Side-chain chemistry of a minibinder against an actinomycete acetyltransferase

A protein surface that mixes aromatic and aliphatic side chains with charges and exposed backbone sets a binder two tasks: covering the nonpolar groups, and compensating the polar ones for the water they lose. Here that surface belongs to an acetyltransferase from Actinomycetes, and its partner is a helical minibinder of 67 residues. All structures and binding outcomes below are computed predictions, with no experimental measurement behind them.

Target sequence: MPIRLATPADLALLPALQLAAGAAFRAVGMAEIADAPPPGAEEFAPHQRLGHLWVTVDDADRPQGFVLVRLLDGCAHIEQVSVHPAAAGRGLGRELIDHVAGWAAGRGLDALTLSTFRSVPWNAPYYRRLGFRELTEHQLTDGLRQVLAEEAALGLTDRVCMRRGGGSDARRG

Starting binder: SEDEEDEGLSPEELQALWAELLRRLARAVERGDKERMRRTLRRMARRYGHGFVRQPIMEVLYGHFYE

Predicted structure:
């Protein structure tokens, strides 16, 4: 599926994509989680305006998945990757991440980073297959420490950061 | 109630609870145990809110079901 920058018109379609991704909760009888309102289009607008939000699209140019990033310490920090369940199993998450990697290299960014749940046994192996390596505590940059602190303030704990690309050049600090 | 038992937890105890619930959910997902998934999700939703837990848990499910 082609990958392109999200347009303002795409933003209205992303909440429905996230809601559809919640179908797994209905399958286990947790409709109240599945039906909880997703983030509105306004939560994506800053990333779209910066050119930091990409969509993968079908033959009708409709979004089937997306990735958004935040620039952090000279790296592209992936904040979210989502794929519509009807398009699942096609490697679209990998294609979106690889697209961001090519984009980051073209902009002279050092690497891709992300955070993921440590206790979910398939998360780190999945990202490892995509070329990420887990960072130890002493390898965390100040920006990644701040990301973890922000997540913890929201209750999102048990996280590990991972990095894909060359080591920090630091450009000497 | 379970919610009352969770109140007053230290930050370290809350972190341990979240990690434990994530491990339980992941195990239930691997086994296809829908009843255990439901019970675990209900505990998480009671603690953190139904809207809050959807996105974090889709990160768990995404790596397993939507790759």
């Amino acid at each position: 599926m082609p990958i392109r920058l999200a347009t303002p018109a795409d933003l209205a379609l992303l909440p429905a994509l996230q809601l559809a991704a919640g179908a797994a909760f209905r399958a286990v009888g947790m409709a109240e989680i599945a039906d909880a309102p997703p983030p509105g289009a306004e939560e994506f607008a800053p990333h779209q305006r910066l050119g930091h939000l990409w969509v993968t699209v079908d033959d009708a140019d409709r979004p089937q998945g997306f990735v958004l990033v935040r620039l952090l310490d000279g790296c592209a920090h992936i904040e979210q990757v989502s794929v519509h369940p009807a398009a699942a199993g096609r490697g679209l998450g990998r294609e979106l991440i690889d697209h961001v990697a090519g984009w980051a290299a073209g902009r002279g960014l050092d690497a891709l980073t992300l955070s993921t749940f440590r206790s979910v046994p398939w998360n780190a192996p999945y990202y490892r297959r995509l070329g990420f390596r887990e960072l130890t505590e002493h390898q965390l940059t100040d920006g990644l420490r701040q990301v973890l602190a922000e997540e913890a303030a929201l209750g999102l704990t048990d996280r590990v950061c991972m990095r894909r690309g060359g080591g920090s050049d630091a450009r000497r600090g | 109630s379970e919610d009352e038992e969770d109140e007053g937890l230290s930050p370290e105890e809350l972190q341990a609870l979240w990690a434990e619930l994530l491990r339980r959910l992941a195990r239930a997902v691997e086994r296809g145990d829908k009843e255990r998934m439901r019970r675990t999700l209900r505990r998480m939703a009671r603690r953190y809110g139904h809207g809050f837990v959807r996105q974090p848990i889709m990160e768990v499910l995404y790596g397993h079901f939507y790759e």

Each round mutates the parent, the best design so far. Mutated residues belong to the binder, and the residues they contact belong to the target.

Round 1 combines p.Ala19Thr, p.Arg38Gln and p.Tyr62Arg. Ala19 rests against Asp158, Arg38 contacts Met30 and hydrogen-bonds to the Val28 backbone, and Tyr62 grazes Gly93 and Tyr126. Introducing these mutations brings a decline in predicted binding. The variant has no reliable placement, so contacts cannot identify the cause.

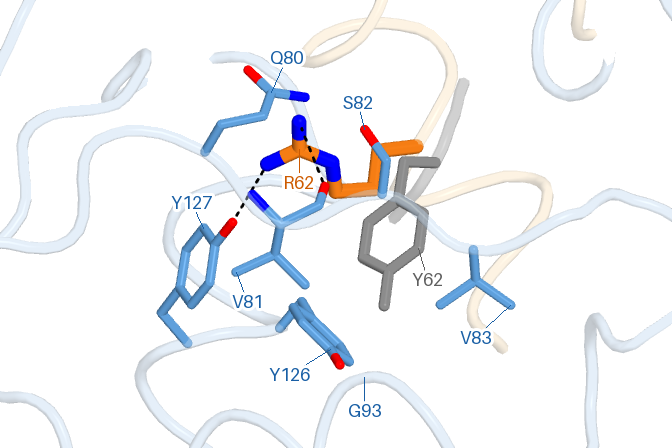
The p.Tyr62Arg site near target Val83, Gly93, Tyr126 and Tyr127, with the old side chain gray, the new one orange and target residues blue. Here and below, any dashes link polar atoms that lie close in one sampled model; the text goes by what most predictions agree on, which may be fewer bonds.

Round 2 pairs p.Leu61Trp with p.Glu67Phe. Leu61 lies against Phe25, while Glu67 touches Tyr126, forms a salt bridge with Arg129 and shares a backbone hydrogen bond with Gly91. If both mutations are made, the binder is predicted to bind worse. Its position becomes uncertain, leaving crowding at Phe25 and loss of the charge pair as conjectures.

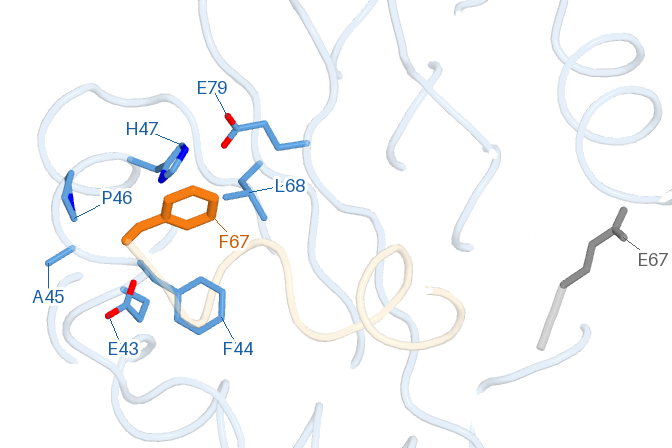
The p.Glu67Phe site, with the variant overlaid on the parent's pose and target Phe44, His47, Leu68 and Glu79 drawn.

Round 3 tests p.Val29Ala and p.His50Tyr. Val29 contacts Trp122, and His50 meets Glu32 and Ile33. Together, the mutations are expected to lower affinity. No dependable complex emerges, although alanine would plausibly cover less of the target's indole ring.

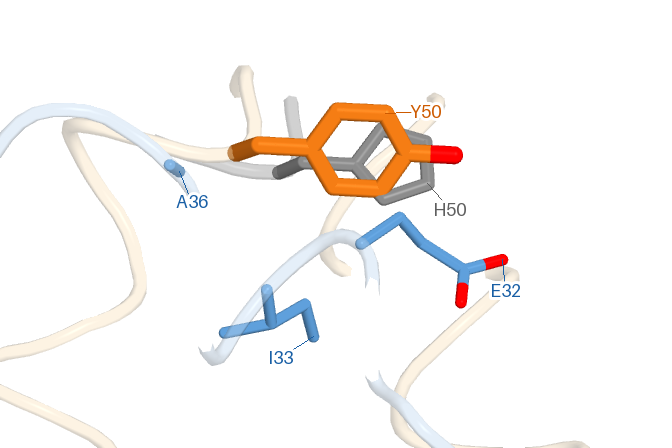
The p.His50Tyr site with target Glu32, Ile33 and Ala36.

Round 4 makes p.Arg42Gly and p.Gly51Ile. Arg42 leans on Met30, and Gly51 only brushes Ala36. In the modelling, this variant binds less favorably than the parent, which remains the starting design. The binding geometry is unresolved; glycine may loosen the binder's second helix, or isoleucine may lack room.

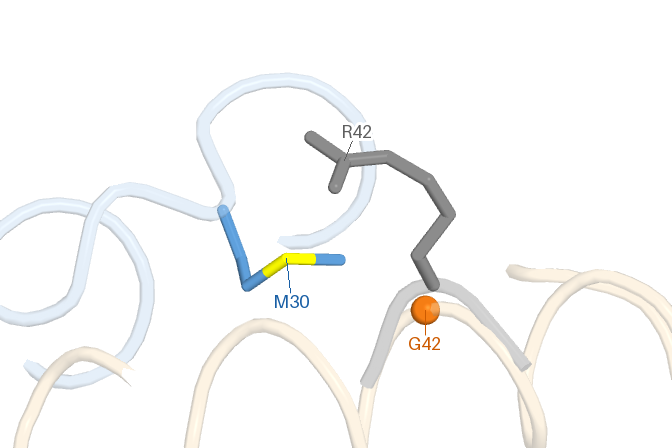
The p.Arg42Gly site with target Met30.

Round 5 places p.Pro56Asn and p.Gly63Phe in the third helix. Pro56 contacts Phe117 and Leu156, whereas Gly63 scarcely reaches Trp122. Predicted engagement with the target intensifies greatly, and the variant becomes the parent. Asn56 keeps the Leu156 contact, Phe63 settles against Tyr126 and Tyr127, and binder Ile57 now reaches Phe117. Added aromatic packing and the replacement of poor helix formers could both contribute, but their effects are not separated.

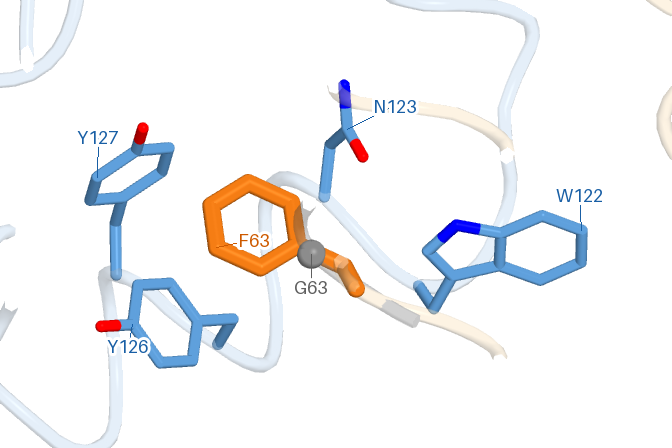
The p.Gly63Phe site with target Trp122, Asn123, Tyr126 and Tyr127.

Round 6 combines p.Leu22Val, p.Arg36Glu and p.Phe65Tyr. Leu22 touches Phe117, Val120 and Asp158, Arg36 has no persistent partner, and Phe65 skims Ala24. Per the model, the set enhances recognition, and it is carried forward. Val22 retains only Phe117, Glu36 stays off the interface, and Tyr65 meets Val28. Binder Trp18 also gains Leu156. The new packing may outweigh what is lost, though no single mutation can be credited.

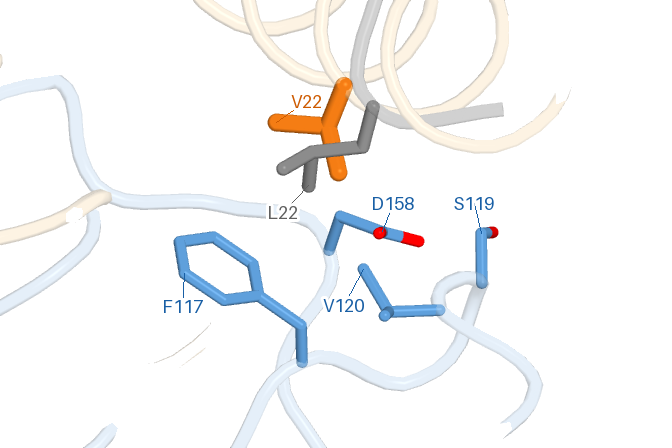
The p.Leu22Val site with target Phe117, Ser119, Val120 and Asp158.

Round 7 makes p.Asn56His and p.Ile57Ala. Asn56 rests on Leu156, and Ile57 spans Phe25 and Phe117. Introducing the pair gives a decline in computed binding. His56 still touches Leu156, but Ala57 reaches only Phe25, and binder Glu59 trades its hydrogen bond to Tyr127 for a salt bridge with Arg159. Alanine may be too short to fill the space between the target's rings.

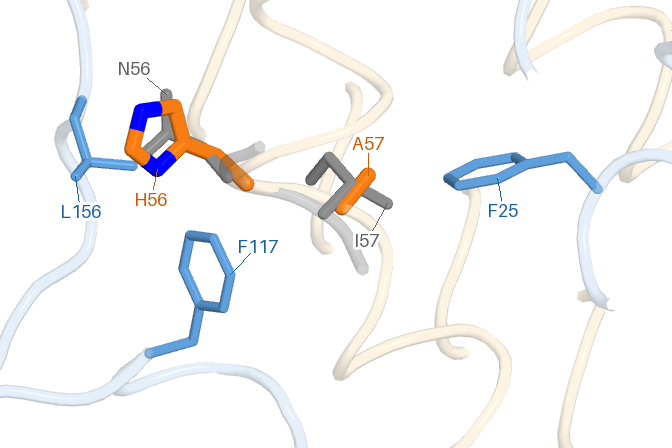
The p.Asn56His and p.Ile57Ala sites with target Phe25, Phe117 and Leu156.

Round 8 tests p.Gln15His and p.Leu41Val. Gln15 contacts and hydrogen-bonds to Ala152 and Thr157, while Leu41 sits among Phe25, Met30 and Ile33. If these mutations are made, predicted binding is far worse. Both new residues keep the same partners, so their contacts do not explain the drop. Binder Ala45 and Val53 lose Ile33, however, and binder Glu59 loses its bond to Tyr127, suggesting a wider shift in fit.

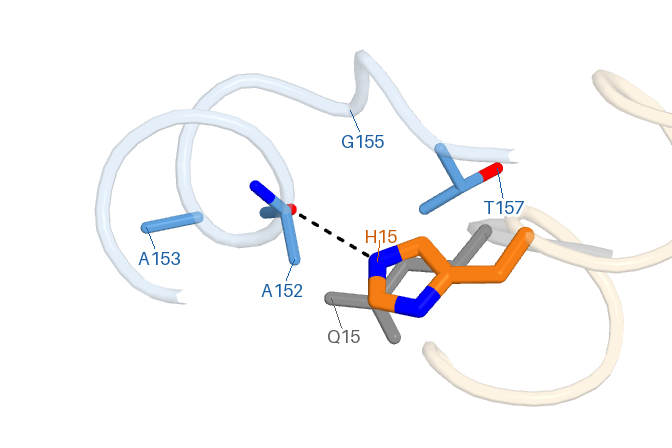
The p.Gln15His site with target Ala152, Ala153, Gly155 and Thr157.

Round 9 combines p.Trp18Tyr, p.Arg54Phe and p.His64Met. Trp18 covers Phe117 and Leu156 and bonds to the Thr157 backbone. Arg54 hydrogen-bonds to the backbone of Gln18, Leu19, Ala34 and Ala36, and His64 touches Trp122. The set is expected to lower affinity sharply. Tyr18 and Phe54 still pack against the target but make none of those bonds, and Met64 disengages. A phenyl ring cannot donate hydrogen bonds to carbonyls as arginine does, which probably accounts for part of the loss.

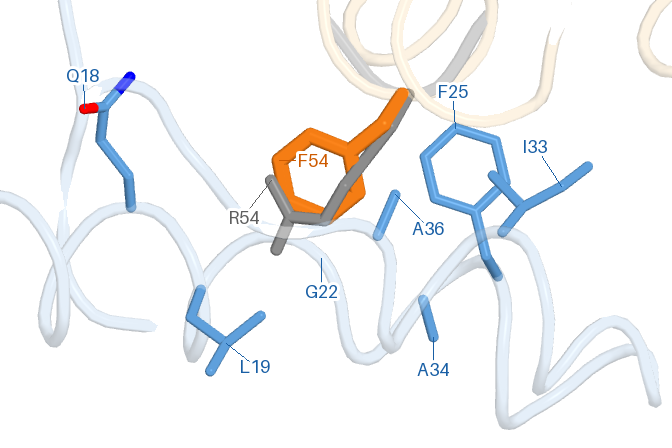
The p.Arg54Phe site with target Gln18, Leu19, Phe25, Ile33, Ala34 and Ala36.

Round 10 makes p.Arg38Val, p.Gly51Val and p.Glu59Tyr. Arg38 bonds to the Val28 backbone, Gly51 lies just within reach of Ala36, and Glu59 hydrogen-bonds to Thr116, Asn123 and Tyr127. In the modelled complex, the variant binds much less favorably than the parent. Val38 keeps only Met30, Val51 meets Pro37, and Tyr59 bonds instead to the Val81 backbone. Binder Val60 also loses its backbone bond to Trp122. The new contacts seem poor compensation for the dismantled polar network.

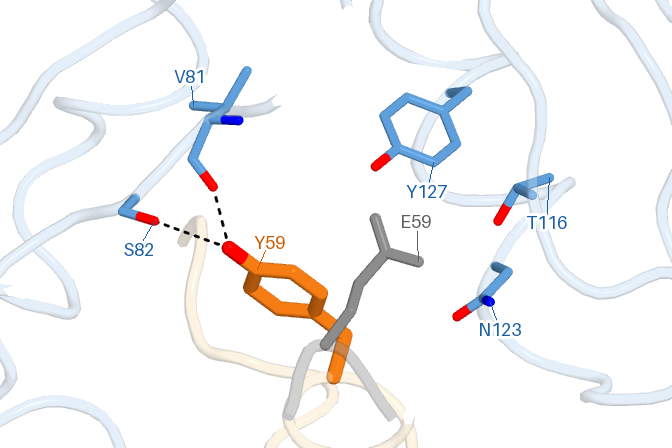
The p.Glu59Tyr site with target Val81, Thr116, Asn123 and Tyr127.

Round 11 tests p.Arg54Trp, p.Val60Ile and p.His64Ala. Arg54 holds the target backbone, Val60 contacts Phe117, Val120 and Trp122, and His64 adjoins Trp122. Predicted engagement with the target fades. Ile60 and Ala64 preserve those partners, while Trp54 extends to Pro38 and Pro39 without hydrogen bonding, and binder Ile57 loses Phe117. Aromatic bulk again appears an inadequate substitute for arginine's donors.

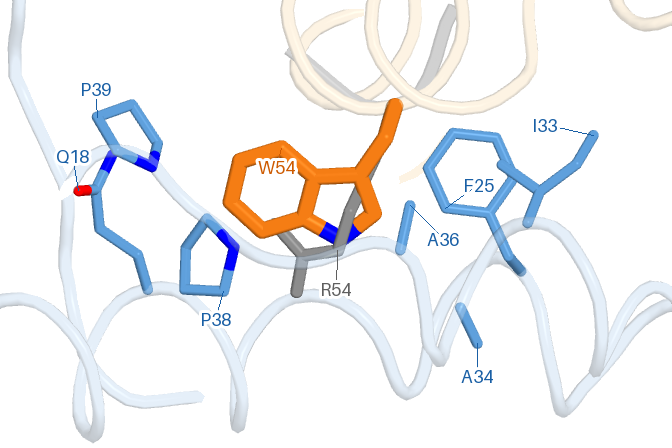
The p.Arg54Trp site with target Phe25, Ile33, Pro38 and Pro39.

Round 12 pairs p.Met37Leu with p.Arg47Gln. Met37 lies against Val28, and Arg47 makes no lasting contact. Per the model, the pair enhances recognition, giving a new parent. Leu37 still touches Val28 and Gln47 remains unengaged, while binder Leu41 loses Ile33 and binder Arg42 loses a salt bridge to Glu32. These contacts do not account for the gain.

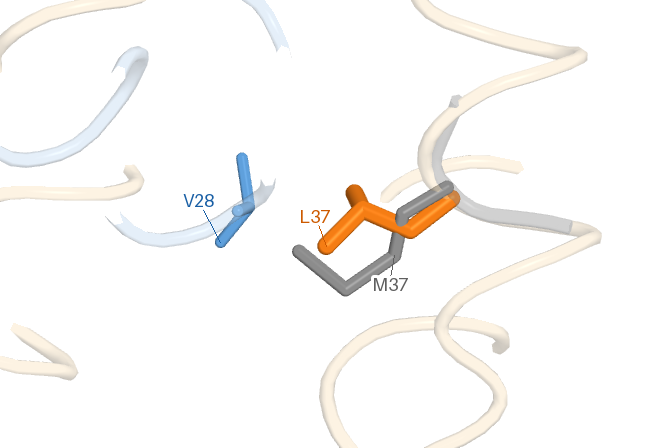
The p.Met37Leu site with target Val28.

Round 13 makes p.His50Asn and p.Arg54Ile. His50 contacts Glu32 and Ile33, and Arg54 supplements its hydrogen bonds by lying along Leu19, Phe25, Ile33 and Ala36. Introducing both yields weaker predicted binding. Asn50 keeps only Ile33, and Ile54 touches Phe25, Ile33 and Ala34 with no hydrogen bonds. Every replacement tried for Arg54 forfeits those bonds, which suggests a shared cause, although none is tested alone.

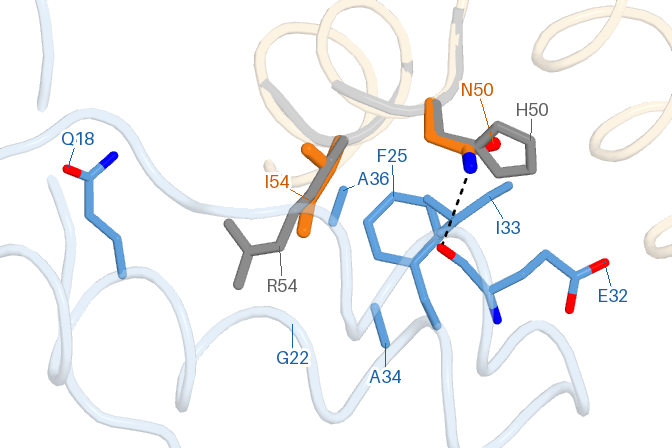
The p.Arg54Ile and p.His50Asn sites with target Phe25, Glu32, Ile33 and Ala34.

Round 14 combines p.Ala45Ser, p.Leu61Gly and p.Glu67Lys. Ala45 contacts Ile33, Leu61 covers Ala24 and Phe25, and Glu67 rests on Tyr126. If all are made, the binder is predicted to bind far worse. No trustworthy arrangement is found. Glycine could both remove nonpolar packing and weaken the helix, but the serine and the charge reversal may also matter.

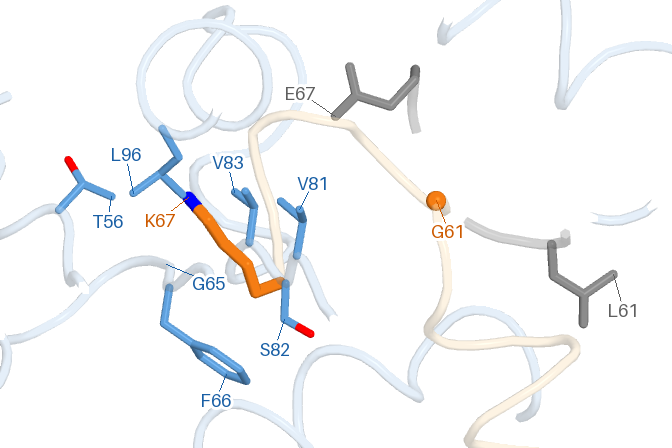
The p.Glu67Lys and p.Leu61Gly sites, with the variant overlaid on the parent's pose and target Phe66, Val81, Val83 and Leu96 drawn.

Round 15 tests p.Ile57Trp and p.Met58His. Ile57 bridges Phe25 and Phe117, and Met58 lies across Ala21, Gly22 and Phe25. The mutations are expected to lower affinity substantially. Trp57 retains the aromatic partners, whereas His58 only grazes Ala21 and Phe25. A rigid, polar ring probably fits this nonpolar patch less well than flexible methionine, and tryptophan may add crowding.

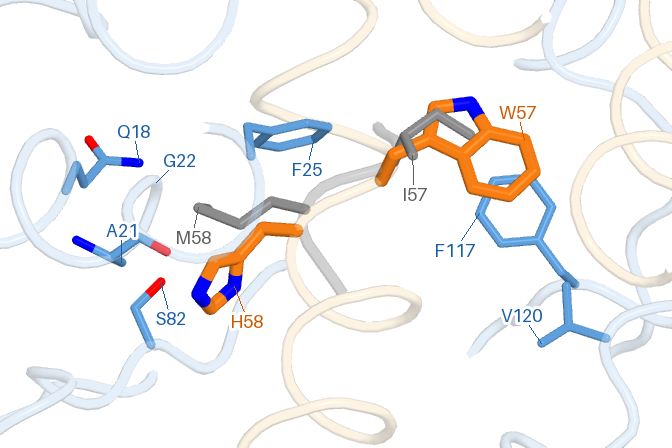
The p.Met58His and p.Ile57Trp sites with target Ala21, Gly22, Phe25 and Phe117.

Round 16 pairs p.Gln15Val with p.Ala45Trp. Gln15 hydrogen-bonds to Ala152 and Thr157, and Ala45 sits against Ile33. In the modelled complex, this variant binds far less favorably than the parent. Val15 merely touches Thr157, while Trp45 contacts Glu32 as well as Ile33. Lost hydrogen bonds, excess bulk at a close approach, or both may be responsible.

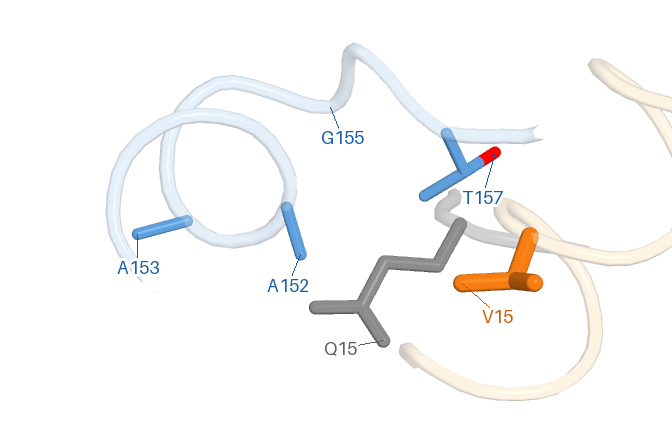
The p.Gln15Val site with target Ala152, Ala153, Gly155 and Thr157.

The best design overall comes from round 12 and carries p.Leu22Val, p.Arg36Glu, p.Met37Leu, p.Arg47Gln, p.Pro56Asn, p.Gly63Phe and p.Phe65Tyr. Its interface is modelled with confidence, and its predicted binding is far better than that of the starting design.

Final binder: SEDEEDEGLSPEELQALWAELVRRLARAVERGDKEELRRTLRRMARQYGHGFVRQNIMEVLYFHYYE

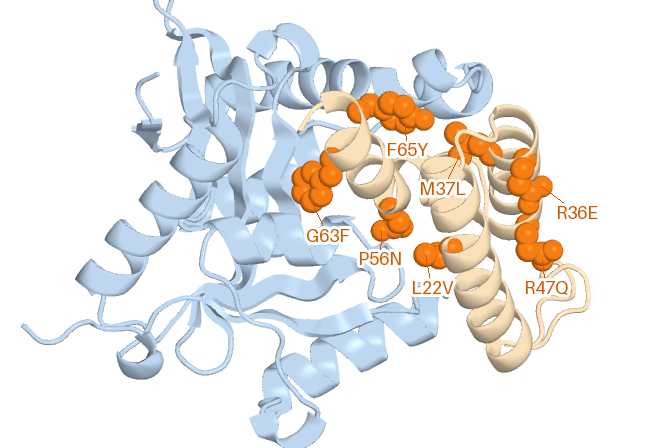
The whole final complex, with the target pale blue, the binder pale orange and side chains that differ from the start as orange spheres.

The predictions favor a binder whose third helix carries most of the interface. Medium-sized nonpolar side chains at binder Ile57, Met58, Val60 and Leu61, supported by Leu41 and Trp18, cover the surface around target Phe25 and Phe117. Aromatic residues at binder positions 63 and 65 reach the target's Tyr126 and Tyr127 pair and Val28, respectively, and asparagine in place of proline at position 56 accompanies the largest gain. The favored polar groups are binder Arg54, Arg38 and Gln15, which donate hydrogen bonds to target backbone, and binder Glu59, which accepts them from target Thr116, Asn123 and Tyr127.

The predictions disfavor replacing those polar groups with aliphatic or aromatic side chains, shortening binder Leu41, enlarging binder Ala45, or making binder Ile57 and Leu61 much smaller or larger. Because every round changes several residues, these preferences remain inferences about individual positions. Taken together, they favor closely fitted nonpolar packing that leaves the hydrogen bonds in place.